# An antibody Fv against a Lactobacillaceae phage tail protein

Target, a phage tail protein or possibly one domain of it: MTVKKATDKFEFGGLQLDLKLTGSSVLNIEKRLGKSMMSLFMSADGGMKLPPLNEMLIVLQGANQTHGITDDKIIKAFDKYYEAGNVPMDLFSVLTDLFQESGFFGKTDSASKTTTESEPTLDSEPANTDSKL

Starting Fv: VH: QVQLVQSGAEVKKPGSSVKVSCKASGGTLIRTAFSWVRQAPGQGLEYLGYIYFAVGYTNYNEKFKGRVTITADKSTSTAYMELSSLRSEDTAVYYCARVDYSYLRPYKSSYVWGQGTMVTVSS VL: DVVMTQSPLSLPVTLGQPASISCRSSQSLPSVRPPRGLNWFQQRPGQSPRRLIYKVSNRASGVPDRFSGSGSGTDFTLKISRVEAEDVGVYYCMQDYYYPYTFGQGTKLEIK

At the outset, the heavy chain's CDR loops meet a target helix around Met89 to Glu101, a loop bearing Met48 and a strand bearing Asp8. The light chain reaches Glu11, Ala84, Asn86 and Asp90.

Binder residues are labelled heavy or light, and unlabelled residues belong to the target. Numbering is sequential along each chain. Every step mutates the template, the best design so far. All structures and outcomes here are computed predictions, plausible but untested by experiment.

## The target helix and its flanks

Step 1. What happens with heavy Ser102 to Arg and light Tyr97 to Thr?

Result: The variant is expected to be a stronger binder and becomes the template. In CDR-H3, serine only grazes Asp97, whereas arginine forms salt bridges with Asp8 and Glu101. The light mutation gives up marginal contacts, and heavy Tyr103 loses Asp90. Charge pairing probably explains the gain, though neither mutation is tested alone.

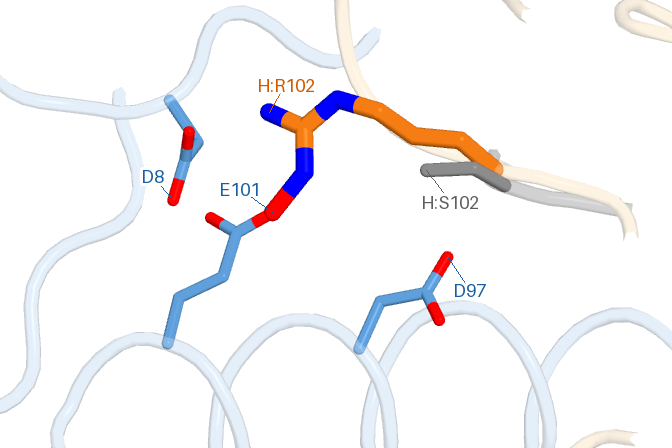
Heavy Ser102 to Arg, with the old side chain gray, the new one orange, and target Asp8, Asp97 and Glu101 blue. These views use one predicted model apiece and draw its polar contacts as dashes; the description keeps to bonds found in a majority of the models.

Step 2. How do heavy Ala54 to Pro and heavy Tyr103 to Pro fare?

Result: Predicted binding is about the same, so the template stays. Heavy Pro54, in CDR-H2, touches Met48 as alanine does. Heavy Pro103 rests against Ser93, Val94 and Asp97 without tyrosine's backbone hydrogen bond, and the pose shifts.

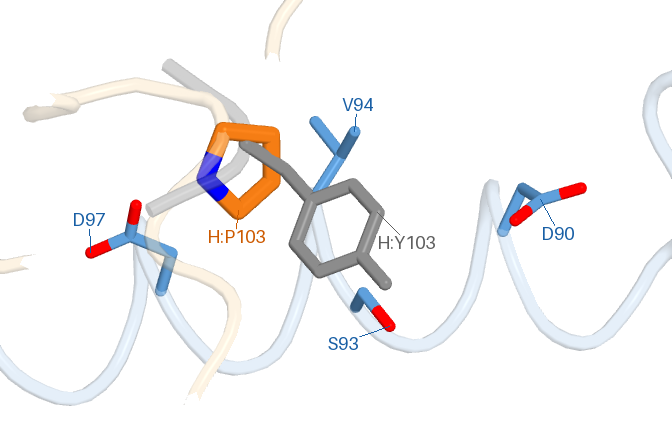
Heavy Tyr103 to Pro beside Asp90, Ser93, Val94 and Asp97.

Step 3. What about heavy Arg31 to Tyr, heavy Tyr103 to Leu and light Arg33 to Gln?

Result: A far weaker binder is expected. The Fv cannot be placed reliably, so its new contacts are unknown. Removing the salt bridges from heavy Arg31 to Asp97 and from light Arg33 to Asp90 may contribute.

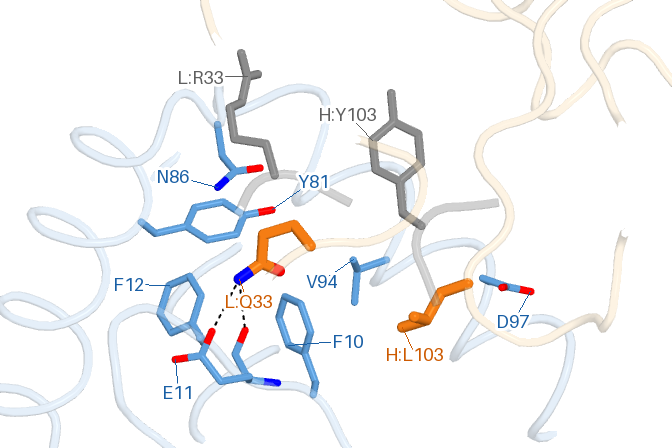
Light Arg33 to Gln and heavy Tyr103 to Leu, with Asn86, Val94 and Asp97.

Step 4. What follows from heavy Arg31 to Pro, heavy Val55 to Leu and heavy Arg102 to Phe?

Result: This design is expected to be a weaker binder. It docks differently: heavy Pro31 moves to Met89 and Phe92, and heavy Leu55 trades valine's broad packing for Leu50. Heavy Phe102 meets Met48, Phe92 and Thr96. Hydrophobic contacts apparently fail to repay the lost salt bridges.

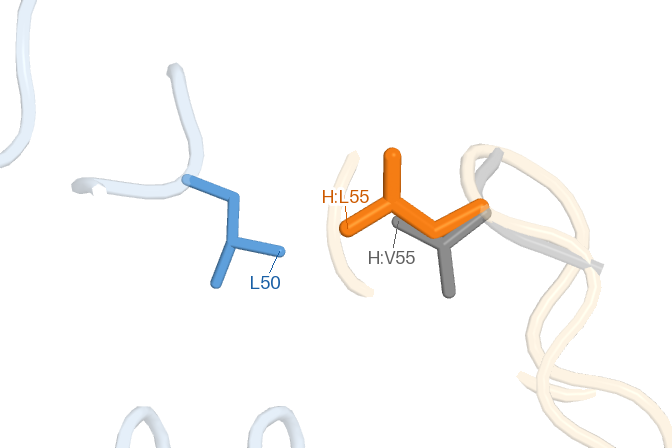
Heavy Val55 to Leu near Leu50, with the old binder laid onto the new pose.

Step 5. What does heavy Tyr103 to Pro do alone?

Result: It is expected to give a stronger binder and is carried forward. Proline keeps the Ser93 and Val94 contacts and replaces a backbone hydrogen bond to Asp97 with packing. Its ring may hold CDR-H3 in a shape that fits the helix. By comparison, heavy Pro54 seems to cancel this benefit in step 2.

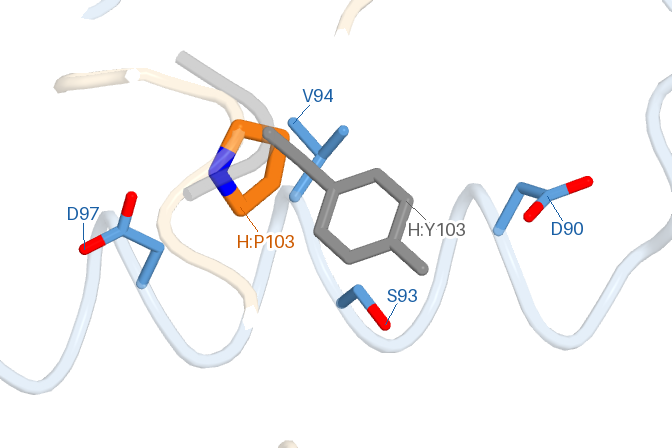
Heavy Tyr103 to Pro against Asp90, Ser93, Val94 and Asp97.

## Heavy CDR-H1 and its neighbours

Step 6. What is the effect of heavy Arg31 to Pro with heavy Arg102 to Lys?

Result: The pair is expected to make a weaker binder. As the pose shifts, proline settles against Met48, Phe92 and Thr96 but cannot supply arginine's hydrogen bonds to Thr96 and Gln100. Lysine keeps the positive charge yet loses the salt bridges to Asp97 and Glu101, perhaps through shorter reach.

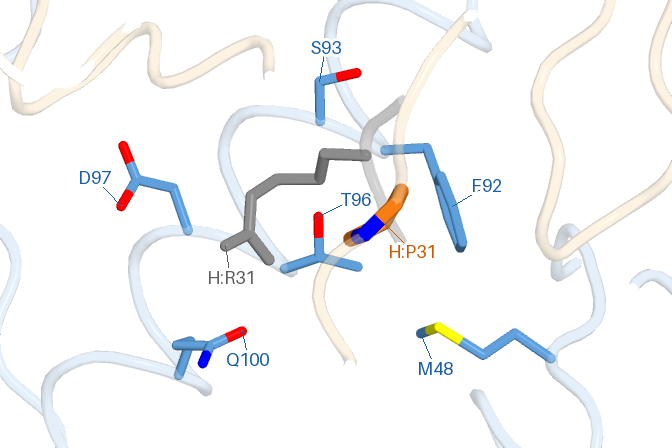
Heavy Arg31 to Pro among Met48, Phe92, Thr96 and Gln100.

Step 7. How do heavy Thr28 to Tyr and heavy Val55 to Ile compare with the template?

Result: The expectation is a weaker binder. Tyrosine adds packing against Gln100, and isoleucine meets the same residues as valine. Heavy Arg31 loses its hydrogen bonds to Thr96, but the contacts offer no clear explanation.

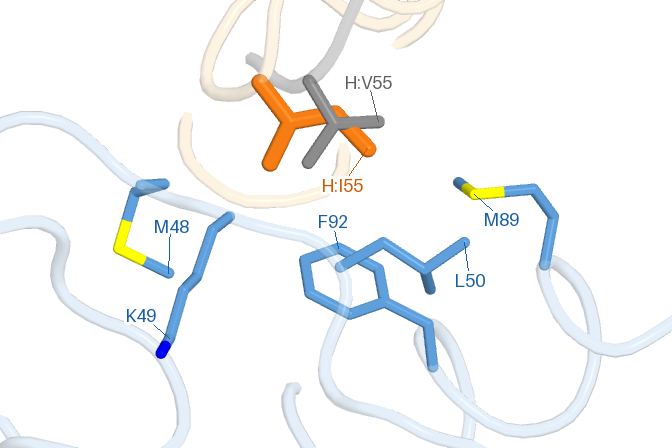
Heavy Val55 to Ile beside Met48, Lys49, Met89 and Phe92.

Step 8. What comes of heavy Gly27 to Glu and heavy Arg31 to Glu?

Result: An about equally strong binder is expected, and the template is unchanged. Heavy Glu27 finds no lasting partner. Heavy Glu31 keeps only the Ser93 packing and sits near the like-charged Asp97. New salt bridges, from heavy Lys108 to Glu101 and light Arg33 to Asp90, may compensate.

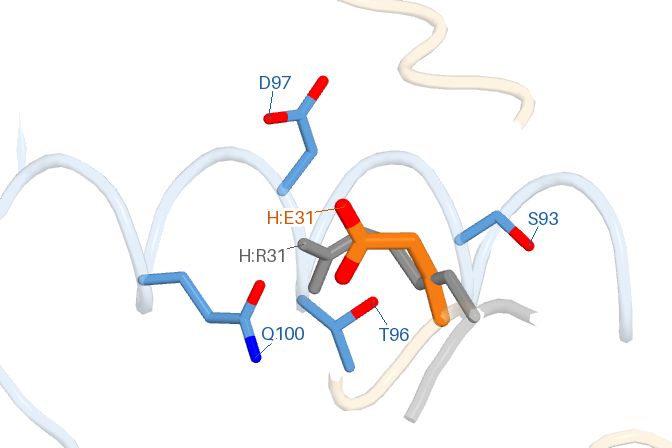
Heavy Arg31 to Glu near Ser93, Thr96, Asp97 and Gln100.

## The heavy loops and light CDR-L1

Step 9. What happens with heavy Pro103 to Gly?

Result: This single mutation is expected to make a far weaker binder. No dependable pose emerges. Glycine lacks the ring that lies against Ser93, Val94 and Asp97, and probably also loosens the loop.

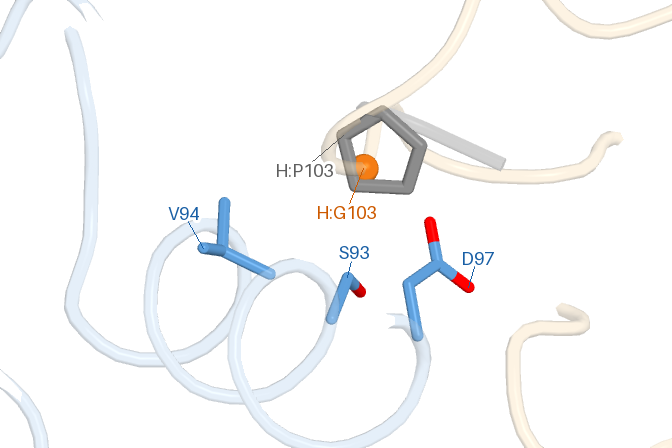
Heavy Pro103 to Gly beside Ser93, Val94 and Asp97.

Step 10. How do heavy Arg105 to Ser, light Val32 to Asn and light Arg36 to Lys fare?

Result: Together they are expected to yield a weaker binder. Heavy Arg105 pairs with Asp8, Asp97 and Glu101, while serine only hydrogen bonds to Glu101. Light Asn32 gains contact with Glu11 and light Lys36 keeps the Asp90 salt bridge, so the lost heavy-chain charge is the likeliest cause.

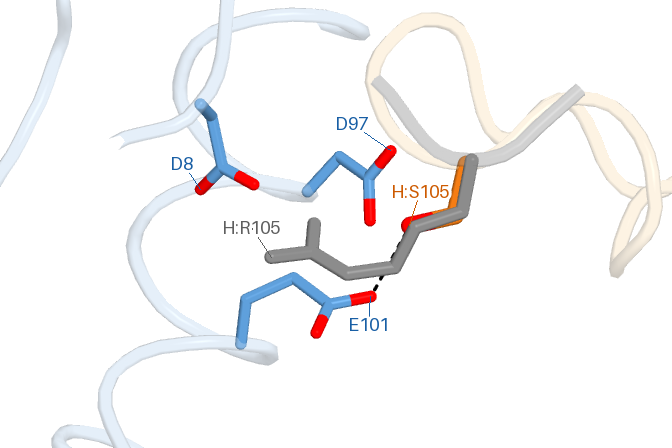
Heavy Arg105 to Ser facing Asp8, Asp97 and Glu101.

Step 11. What about heavy Arg31 to Asn, heavy Ala54 to Leu and light Arg36 to Lys?

Result: A stronger binder is expected, and all three mutations enter the template. Asparagine hydrogen bonds to Ser93 in place of arginine's bonds to Thr96 and Gln100. Leucine extends the packing from Met48 to Gly47 and adds a backbone-to-backbone hydrogen bond with Met48. Lysine preserves the links to Gly85 and Asp90. A closer fit to the Met48 loop may help, but no mutation is isolated.

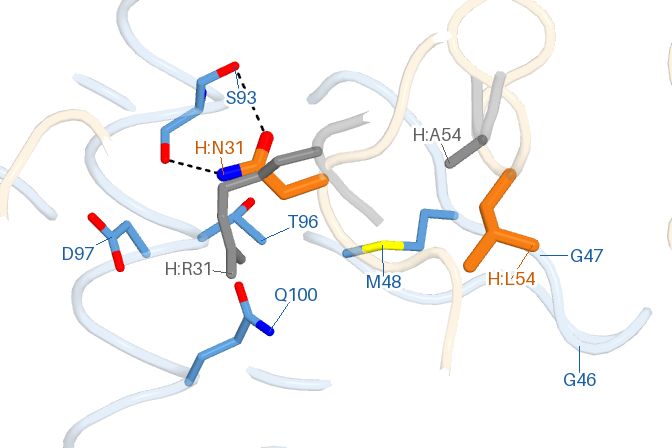
Heavy Arg31 to Asn and heavy Ala54 to Leu, with Gly47, Met48, Ser93 and Thr96.

## Heavy CDR-H3 between strand and helix

Step 12. What follows from heavy Leu104 to Phe and light Lys36 to Val?

Result: The design is expected to be a much weaker binder. Phenylalanine retains most of leucine's contacts, exchanging Leu98 for packing on Asp97. Valine loses both the Gly85 hydrogen bond and the Asp90 salt bridge. That loss is a plausible cause, though the bulkier ring may also fit poorly.

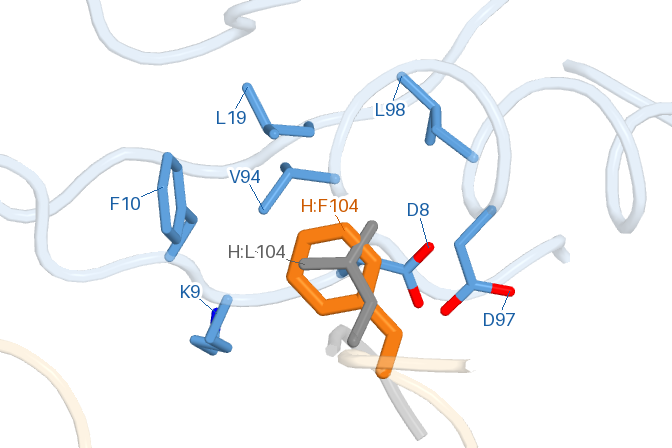
Heavy Leu104 to Phe among Phe10, Leu19, Val94 and Leu98.

Step 13. What do heavy Pro103 to Arg and heavy Leu104 to Lys do?

Result: They are expected to produce a far weaker binder. In a shifted pose, both form salt bridges with Asp8, and lysine also reaches Glu101. However, lysine abandons leucine's hydrophobic patch of Phe10, Leu19, Val94 and Leu98. Losing this packing and proline's rigidity probably outweighs the added charge pairs.

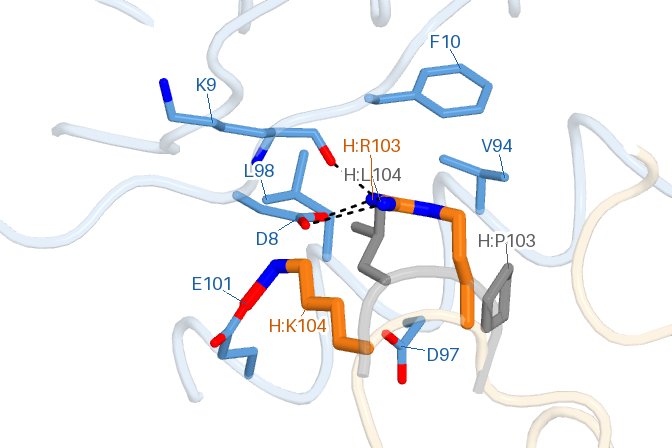
Heavy Leu104 to Lys and heavy Pro103 to Arg, with Asp8, Phe10, Val94 and Glu101.

Step 14. How do heavy Ile30 to Trp, heavy Pro103 to Arg and light Tyr98 to Leu compare?

Result: A much weaker binder is expected. Tryptophan adds contacts with Thr96 and Gln100, and arginine pairs with Asp90, but light Leu98 loses tyrosine's hold on Gly85. Heavy Leu104 also loses Leu19, suggesting that removing proline disturbs the loop.

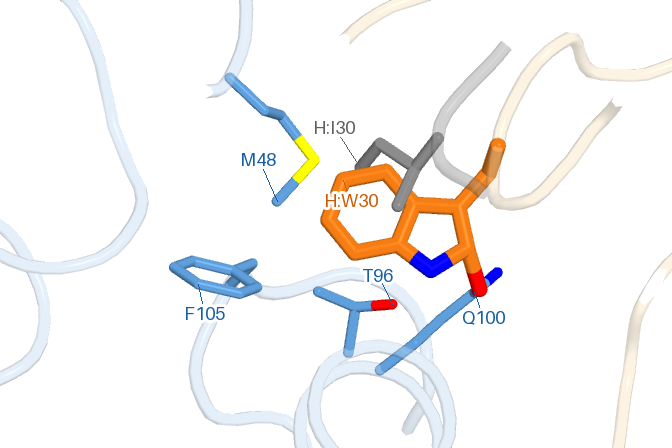
Heavy Ile30 to Trp near Met48, Thr96, Gln100 and Phe105.

Step 15. What comes of heavy Arg102 to Trp, heavy Pro103 to Arg and heavy Leu104 to Arg?

Result: This variant is expected to be a far weaker binder. The pose shifts, and tryptophan touches Gln100 instead of pairing with Asp97 and Glu101. Heavy Arg103 trades proline's packing for a backbone hydrogen bond, while heavy Arg104 leaves the hydrophobic patch for salt bridges with Asp8 and Glu101. Where a charge sits seems to matter more than how many there are.

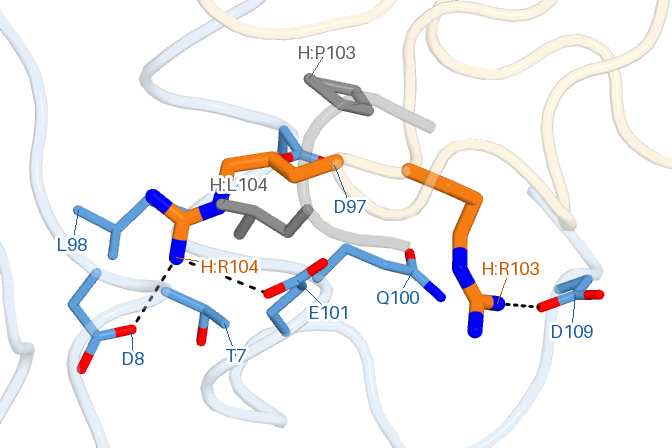
Heavy Leu104 to Arg and heavy Pro103 to Arg near Asp8, Asp97 and Glu101, with the old binder laid onto the new pose.

## The whole interface

The best design comes from step 11 and is expected to be a far stronger binder than the start. It carries heavy Asn31, Leu54, Arg102 and Pro103, with light Lys36 and Thr97.

Final Fv: VH: QVQLVQSGAEVKKPGSSVKVSCKASGGTLINTAFSWVRQAPGQGLEYLGYIYFLVGYTNYNEKFKGRVTITADKSTSTAYMELSSLRSEDTAVYYCARVDYRPLRPYKSSYVWGQGTMVTVSS VL: DVVMTQSPLSLPVTLGQPASISCRSSQSLPSVRPPKGLNWFQQRPGQSPRRLIYKVSNRASGVPDRFSGSGSGTDFTLKISRVEAEDVGVYYCMQDTYYPYTFGQGTKLEIK

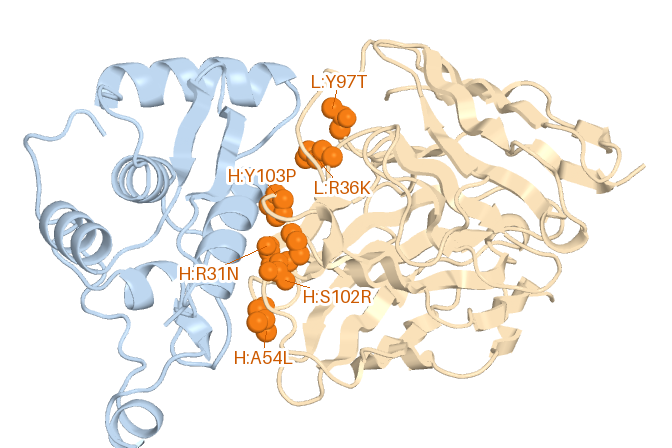
The final complex, with the target pale blue, the binder pale orange and side chains that differ from the start as orange spheres.

The predictions favor a CDR-H3 with a rigid, hydrophobic centre and positive flanks. Heavy Pro103, the best-supported choice, lies against the helix, and heavy Leu104 covers the hydrophobic patch. Arginines at heavy 102 and 105 engage the acidic cluster of Asp8, Asp97 and Glu101.

Around this core, combined mutations point to leucine at heavy 54 and valine at heavy 55 against the Met48 loop, and to lysine or arginine at light 36 facing Asp90. Heavy 31 accepts several polar side chains.

The predictions argue against glycine or arginine at heavy 103, positive charge at heavy 104, proline at heavy 31, and removing the charges at heavy 102, heavy 105 or light 36.